The starting design was an antibody Fv modelled against a thioredoxin family protein from Trichomonas vaginalis, its heavy chain lying mostly over target loops and its light chain against an adjoining helix. All structures and binding effects described here were computed, not measured.

Target sequence: MKEDPAVKTFKGTFEELKALVQQSHKLFVVDFFANWAIPSKRLLPHLSEIAKEHPDVEVIRIDIDKNEDISDHYQIVSVPHIKLLKSVTNNDFMEVAFVNGCQPDAIRSKIAQFN

Starting design: VH: EVKLEESGGGLVQPGGSMKLSCAASGFPNGIKQADWVRQSPEKGLEWVAEIVLLGRRIAIHYAESVKGRFTVSRDDSKSSVYLQMNSLRAEDTGIYYCSGENRQYWGQGTLVTVSA VL: QVVLTQSPGIMSASPGEKVTITCSASSSVDEVYWFQQKPGTSPKLWIYSTDYLASGVPARFRGSGSGTSYSLTISRMEAEDAATYYCQQTSPTYKTFGGGTKLEIK

Numbering is sequential along each chain. Binder residues are labelled heavy or light, and all others belong to the target. Heavy Lys32, Gln33, Val52, Leu54 and Glu101 surrounded target Trp36, while heavy Arg56 formed salt bridges with Glu68 and Asp72. Heavy Asn102 hydrogen-bonded to the Ile38 backbone, and the light chain met Ile38 and Arg42.

In round 1, the binder bearing heavy E101W was predicted to bind less strongly than the starting design. The CDR-H3 glutamate had rested against Trp36, but its replacement could not be placed reliably. The site may lack room for an indole ring.

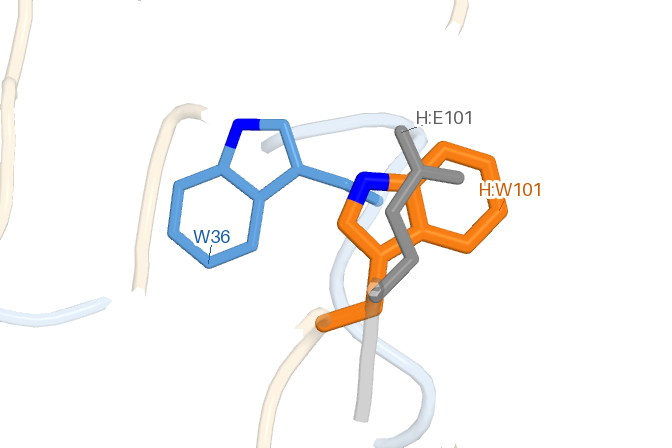
Heavy E101W beside target Trp36, with the old side chain gray, the new one orange and the target blue. Only one of the repeated predictions is pictured each time, with dashes for its possible hydrogen bonds; the text follows the consensus of the predictions, so the two can differ.

In round 2, predicted affinity following heavy N102S and light D30Y turned out higher. Heavy Ser102 preserved the hydrogen bond to the Ile38 backbone. In CDR-L1, light Asp30 had lacked a stable partner, whereas light Tyr30 lay against Cys102, Gln103 and Pro104. That added surface may have helped, though neither edit was tested alone. This variant became the current lead.

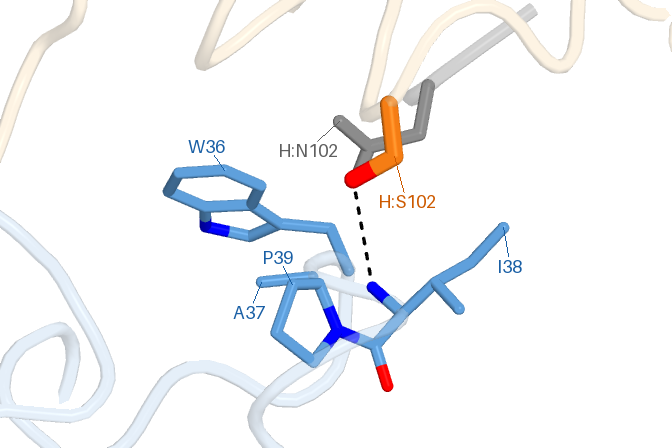
Heavy N102S with target Trp36, Ala37, Ile38 and Pro39.

In round 3, modelled binding strength for heavy L53R seemed level with the current lead, which was retained. This CDR-H2 leucine had only grazed Trp36, Ile64 and Asp65, and arginine likewise skimmed Trp36 and Asp65 without forming a salt bridge.

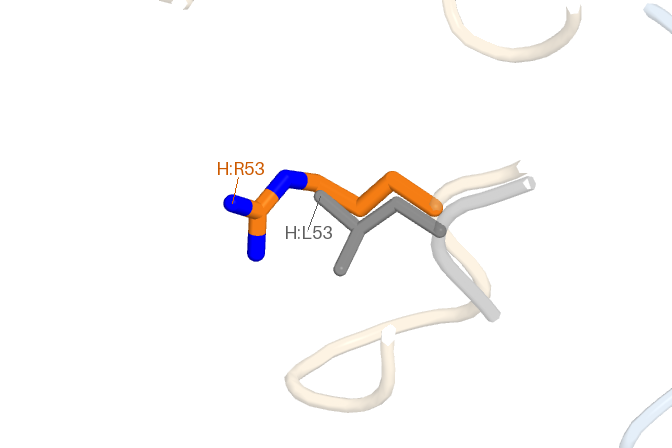
Heavy L53R, with no target residue near enough to draw.

Carrying heavy R56S and S102T, the round 4 binder was predicted to bind with about unchanged strength and was not kept. Heavy Ser56 traded the salt bridges for a hydrogen bond to Asp72, which now paired with heavy Arg57. Heavy Thr102 kept the backbone bond and packed against Ala37 and Pro39 instead of Ile38. Gains and losses may have cancelled.

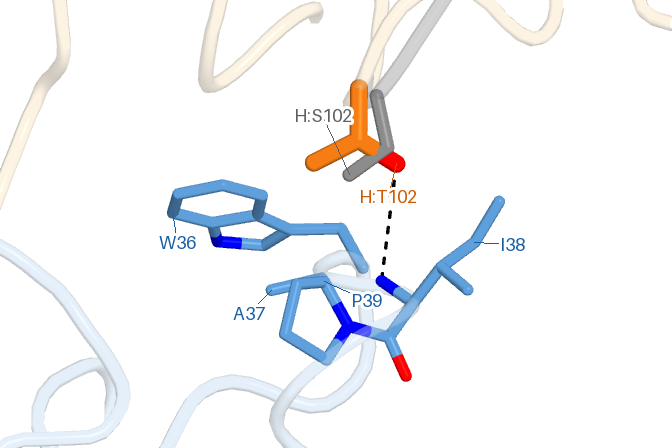
Heavy S102T with target Trp36, Ala37, Ile38 and Pro39.

In round 5, computed affinity after heavy K32L came out lower, and the edit was dropped. The CDR-H1 lysine had lain against Trp36, while the leucine's placement was uncertain. A long, positively charged side chain may suit that aromatic ring better than a branched one.

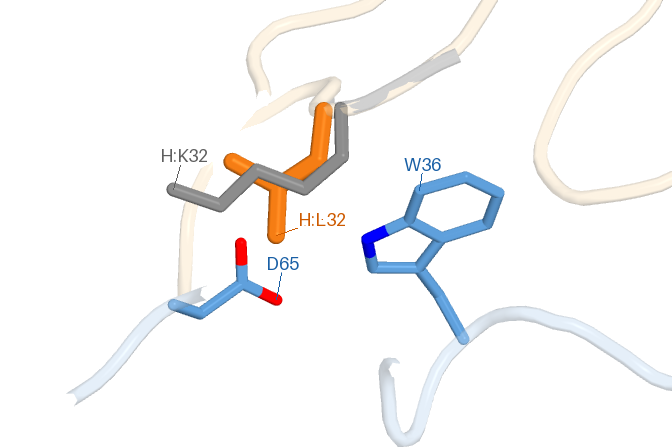
Heavy K32L with target Trp36 and Asp65.

In round 6, predicted binding for light A54M appeared on a par with the current lead, which stayed. Neither alanine nor methionine at this CDR-L2 position engaged the target consistently.

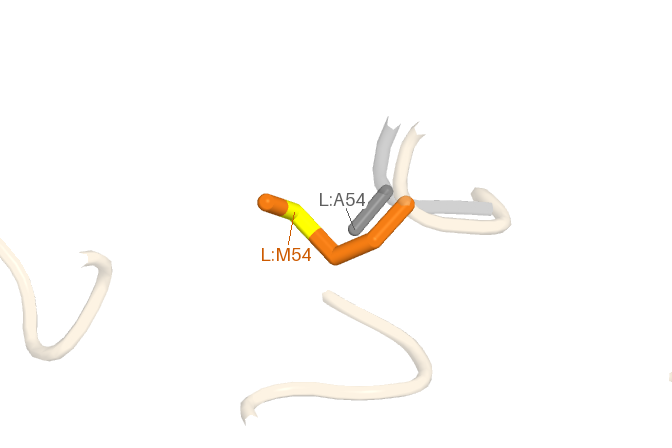
Light A54M, with no target residue within drawing range.

With heavy R56S and light Y30E, the round 7 binder was expected to bind less strongly and was set aside. Heavy Ser56 again exchanged salt bridges for a hydrogen bond to Asp72. Light Glu30 still met Cys102 and Gln103 but lost Pro104. Either change could have been responsible.

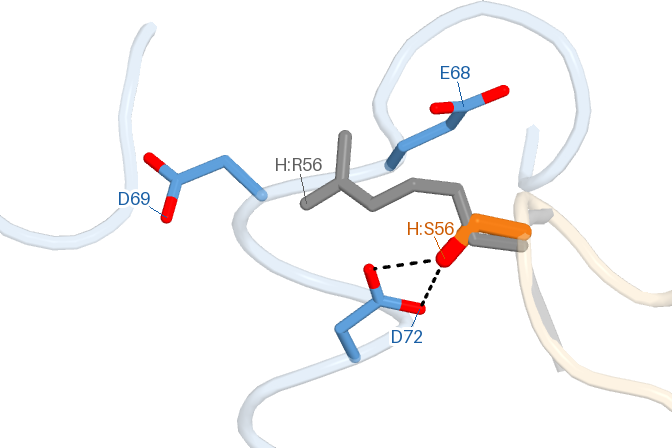
Heavy R56S with target Glu68, Asp69 and Asp72.

In round 8, modelled affinity following heavy L53R, heavy R56S and light Y30E proved lower, and none was adopted. Heavy Arg53 remained peripheral, heavy Ser56 held only Asp72, and light Glu30 met only Gln103. The added arginine apparently did not offset the lost charge pairing and packing.

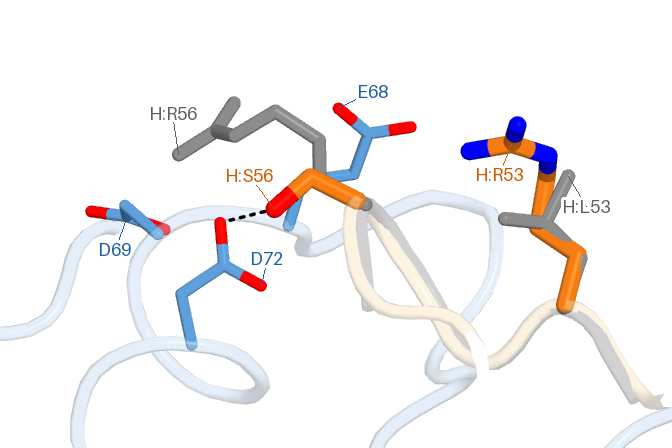
Heavy R56S and L53R with target Glu68, Asp69 and Asp72.

In round 9, computed binding for heavy E101Q with light Y30E seemed weaker than for the current lead, which was retained. Heavy Gln101 lay against Trp36 as the glutamate had, while light Glu30 gave up the tyrosine's contacts with Cys102 and Pro104. The contacts pointed tentatively to the light edit in this background.

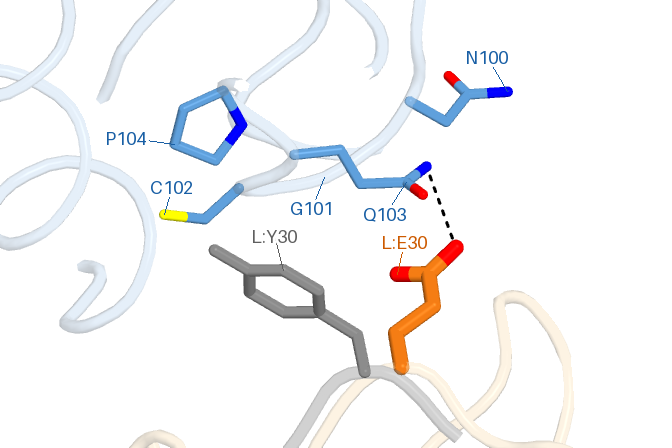
Light Y30E with the target stretch from Asn100 to Pro104.

Bearing heavy E101Q, heavy S102T and light T90V, the round 10 binder was predicted to bind more strongly and became the current lead. Heavy Thr102 kept the Ile38 backbone bond and nestled against Trp36, Ala37 and Pro39, plausibly helped by its extra methyl group. Heavy Gln101 drew back from Trp36, and light position 90, in CDR-L3, still had no stable partner. New hydrogen bonds joined heavy Gln104 to the Trp36 backbone and light Tyr52 to His46, while light Tyr30 left Cys102 for Asn100. No single edit could be credited.

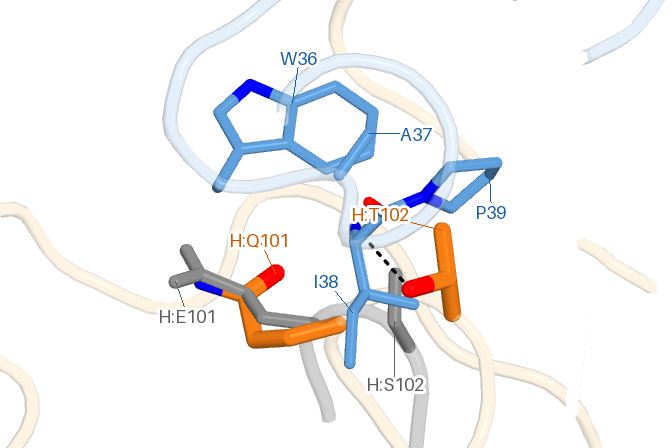
Heavy S102T and E101Q with target Trp36, Ala37, Ile38 and Pro39.

In round 11, predicted affinity following light E31F turned out much lower, and the edit was discarded. The CDR-L1 glutamate had only brushed Gly101 and Cys102. Phenylalanine pressed against Pro39 and Cys102, but heavy Thr102 lost Pro39 and light Tyr52 lost its bond to His46. The ring probably displaced more useful interactions.

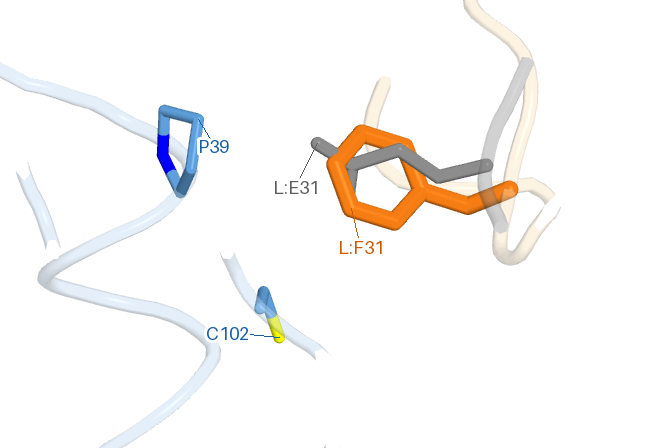
Light E31F with target Pro39 and Cys102, the old binder superposed on the new pose.

In round 12, modelled binding for heavy G55N with light Y30F seemed far weaker than for the current lead, which stood. Where glycine had been marginal, heavy Asn55 hydrogen-bonded to Asp72 and the Ser71 and Ile76 backbones. However, the binder shifted, light Phe30 lost the tyrosine's packing from Asn100 to Gln103 almost entirely, and heavy Thr102 left Pro39. Either the added side chain or the missing hydroxyl might have unsettled the fit.

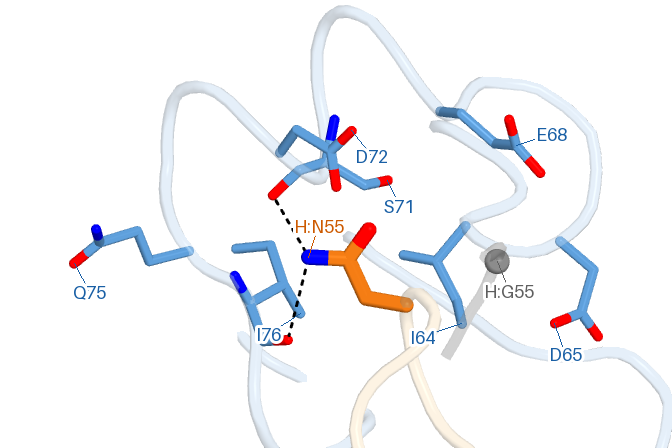
Heavy G55N with target residues including Asp65, Ser71, Asp72 and Ile76.

With light Y30E alone, the round 13 binder was computed to bind more strongly, and the edit was carried forward. The tyrosine had packed against Asn100, Gly101 and Gln103, whereas glutamate merely skirted Asn100 and Gln103, and light Tyr52 gained Cys102. These contacts did not readily explain the gain. The same edit had appeared in the unsuccessful rounds 7 to 9, so its effect may have depended on the surrounding sequence.

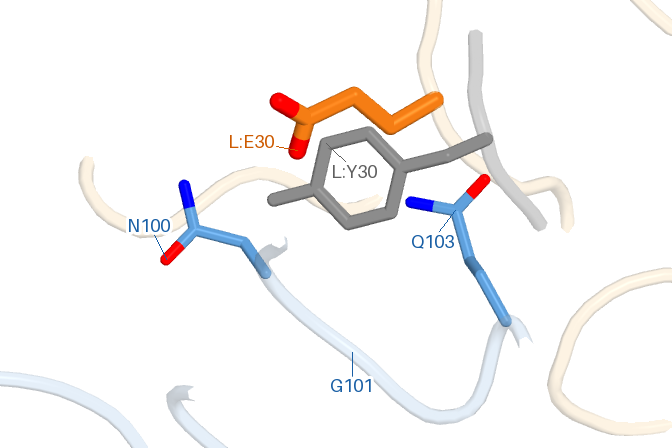
Light Y30E with target Asn100, Gly101 and Gln103.

In round 14, predicted affinity after heavy R56H and light D51S came out higher, and both entered the current lead. Heavy His56 replaced the salt bridges to Glu68 and Asp72 with hydrogen bonds to both, whereas serine had bonded only to Asp72. Light position 51, in CDR-L2, had no lasting contact before or after. Histidine was thus the likelier contributor, although it was not isolated.

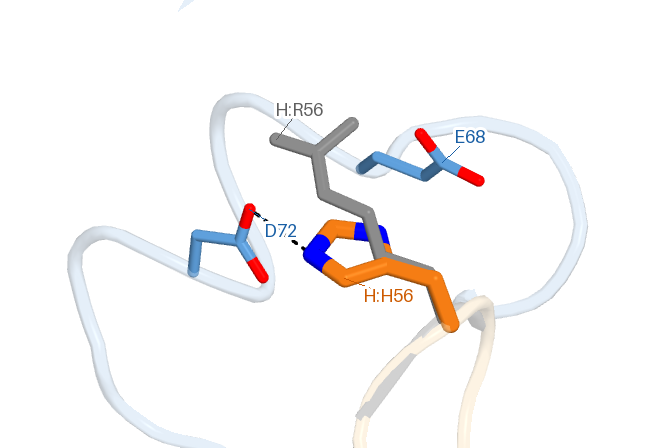
Heavy R56H with target Glu68 and Asp72.

In round 15, computed binding for light Y33L appeared weaker than for the current lead, so tyrosine stayed. This CDR-L1 ring had lightly touched Pro39, and leucine made no stable contact. So small a change hardly explained the result, though the ring may have supported neighbouring loops.

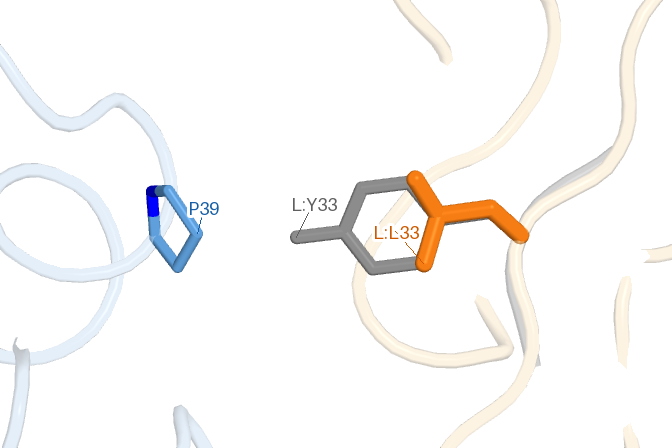
Light Y33L with target Pro39.

Carrying heavy H56R and T102N, the round 16 binder was predicted to bind far less strongly and was rejected. Both edits restored starting residues. Heavy Arg56 regained its salt bridges, but heavy Asn102 touched only Pro39, losing Trp36, Ala37 and the Ile38 backbone bond. Light Tyr48 also lost its bond to Arg42. These losses suggested a role for threonine, without separating the edits.

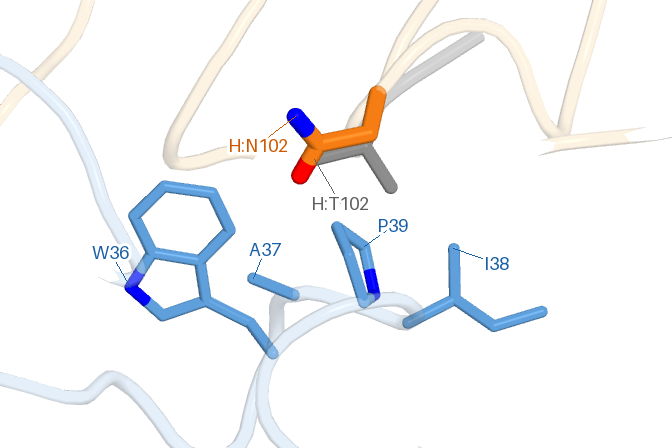
Heavy T102N with target Trp36, Ala37, Ile38 and Pro39.

The best design overall was the round 14 lead, which differed from the start by heavy R56H, E101Q and N102T and light D30E, D51S and T90V. Its predicted binding was far better than that of the start, and its interface was modelled with confidence.

Final design: VH: EVKLEESGGGLVQPGGSMKLSCAASGFPNGIKQADWVRQSPEKGLEWVAEIVLLGHRIAIHYAESVKGRFTVSRDDSKSSVYLQMNSLRAEDTGIYYCSGQTRQYWGQGTLVTVSA VL: QVVLTQSPGIMSASPGEKVTITCSASSSVEEVYWFQQKPGTSPKLWIYSTSYLASGVPARFRGSGSGTSYSLTISRMEAEDAATYYCQQVSPTYKTFGGGTKLEIK

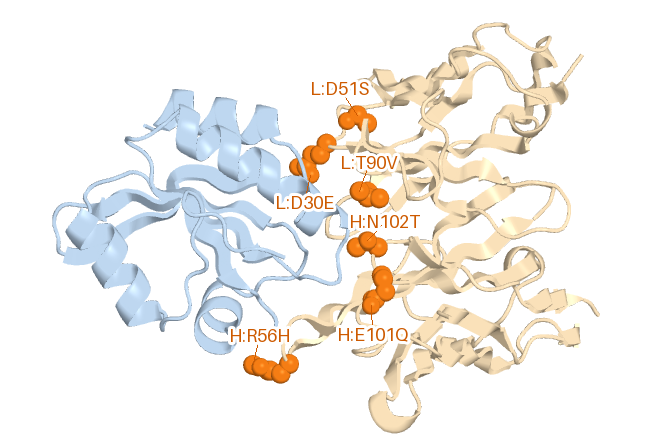
The final complex, with the target pale blue, the binder pale orange and side chains that differ from the start as orange spheres.

The predictions favored a binder that enclosed Trp36 with heavy Lys32, Gln33, Val52 and Leu54, the leucine also covering the hydrophobic target residues Ile64, Val77 and Val79. They favored designs with a small, branched hydroxyl side chain at heavy 102, packing against Ala37 and Pro39 while the residue bonded to the Ile38 backbone. At heavy 56, the preferred design had a histidine bonding to both Glu68 and Asp72, flanked by heavy Gly55 and Arg57. Light Tyr48 and Tyr52 supplied aromatic packing and hydrogen bonds along the target helix bearing Arg42 and His46, while glutamate at light 30 was favored only in the later background.

The predictions argued against bulky aromatics at heavy 101 or light 31, leucine at heavy 32 or light 33, and heavy G55N combined with light Y30F. New contacts did not pay where they came with a shifted pose or the loss of packing between heavy Thr102 and target Pro39.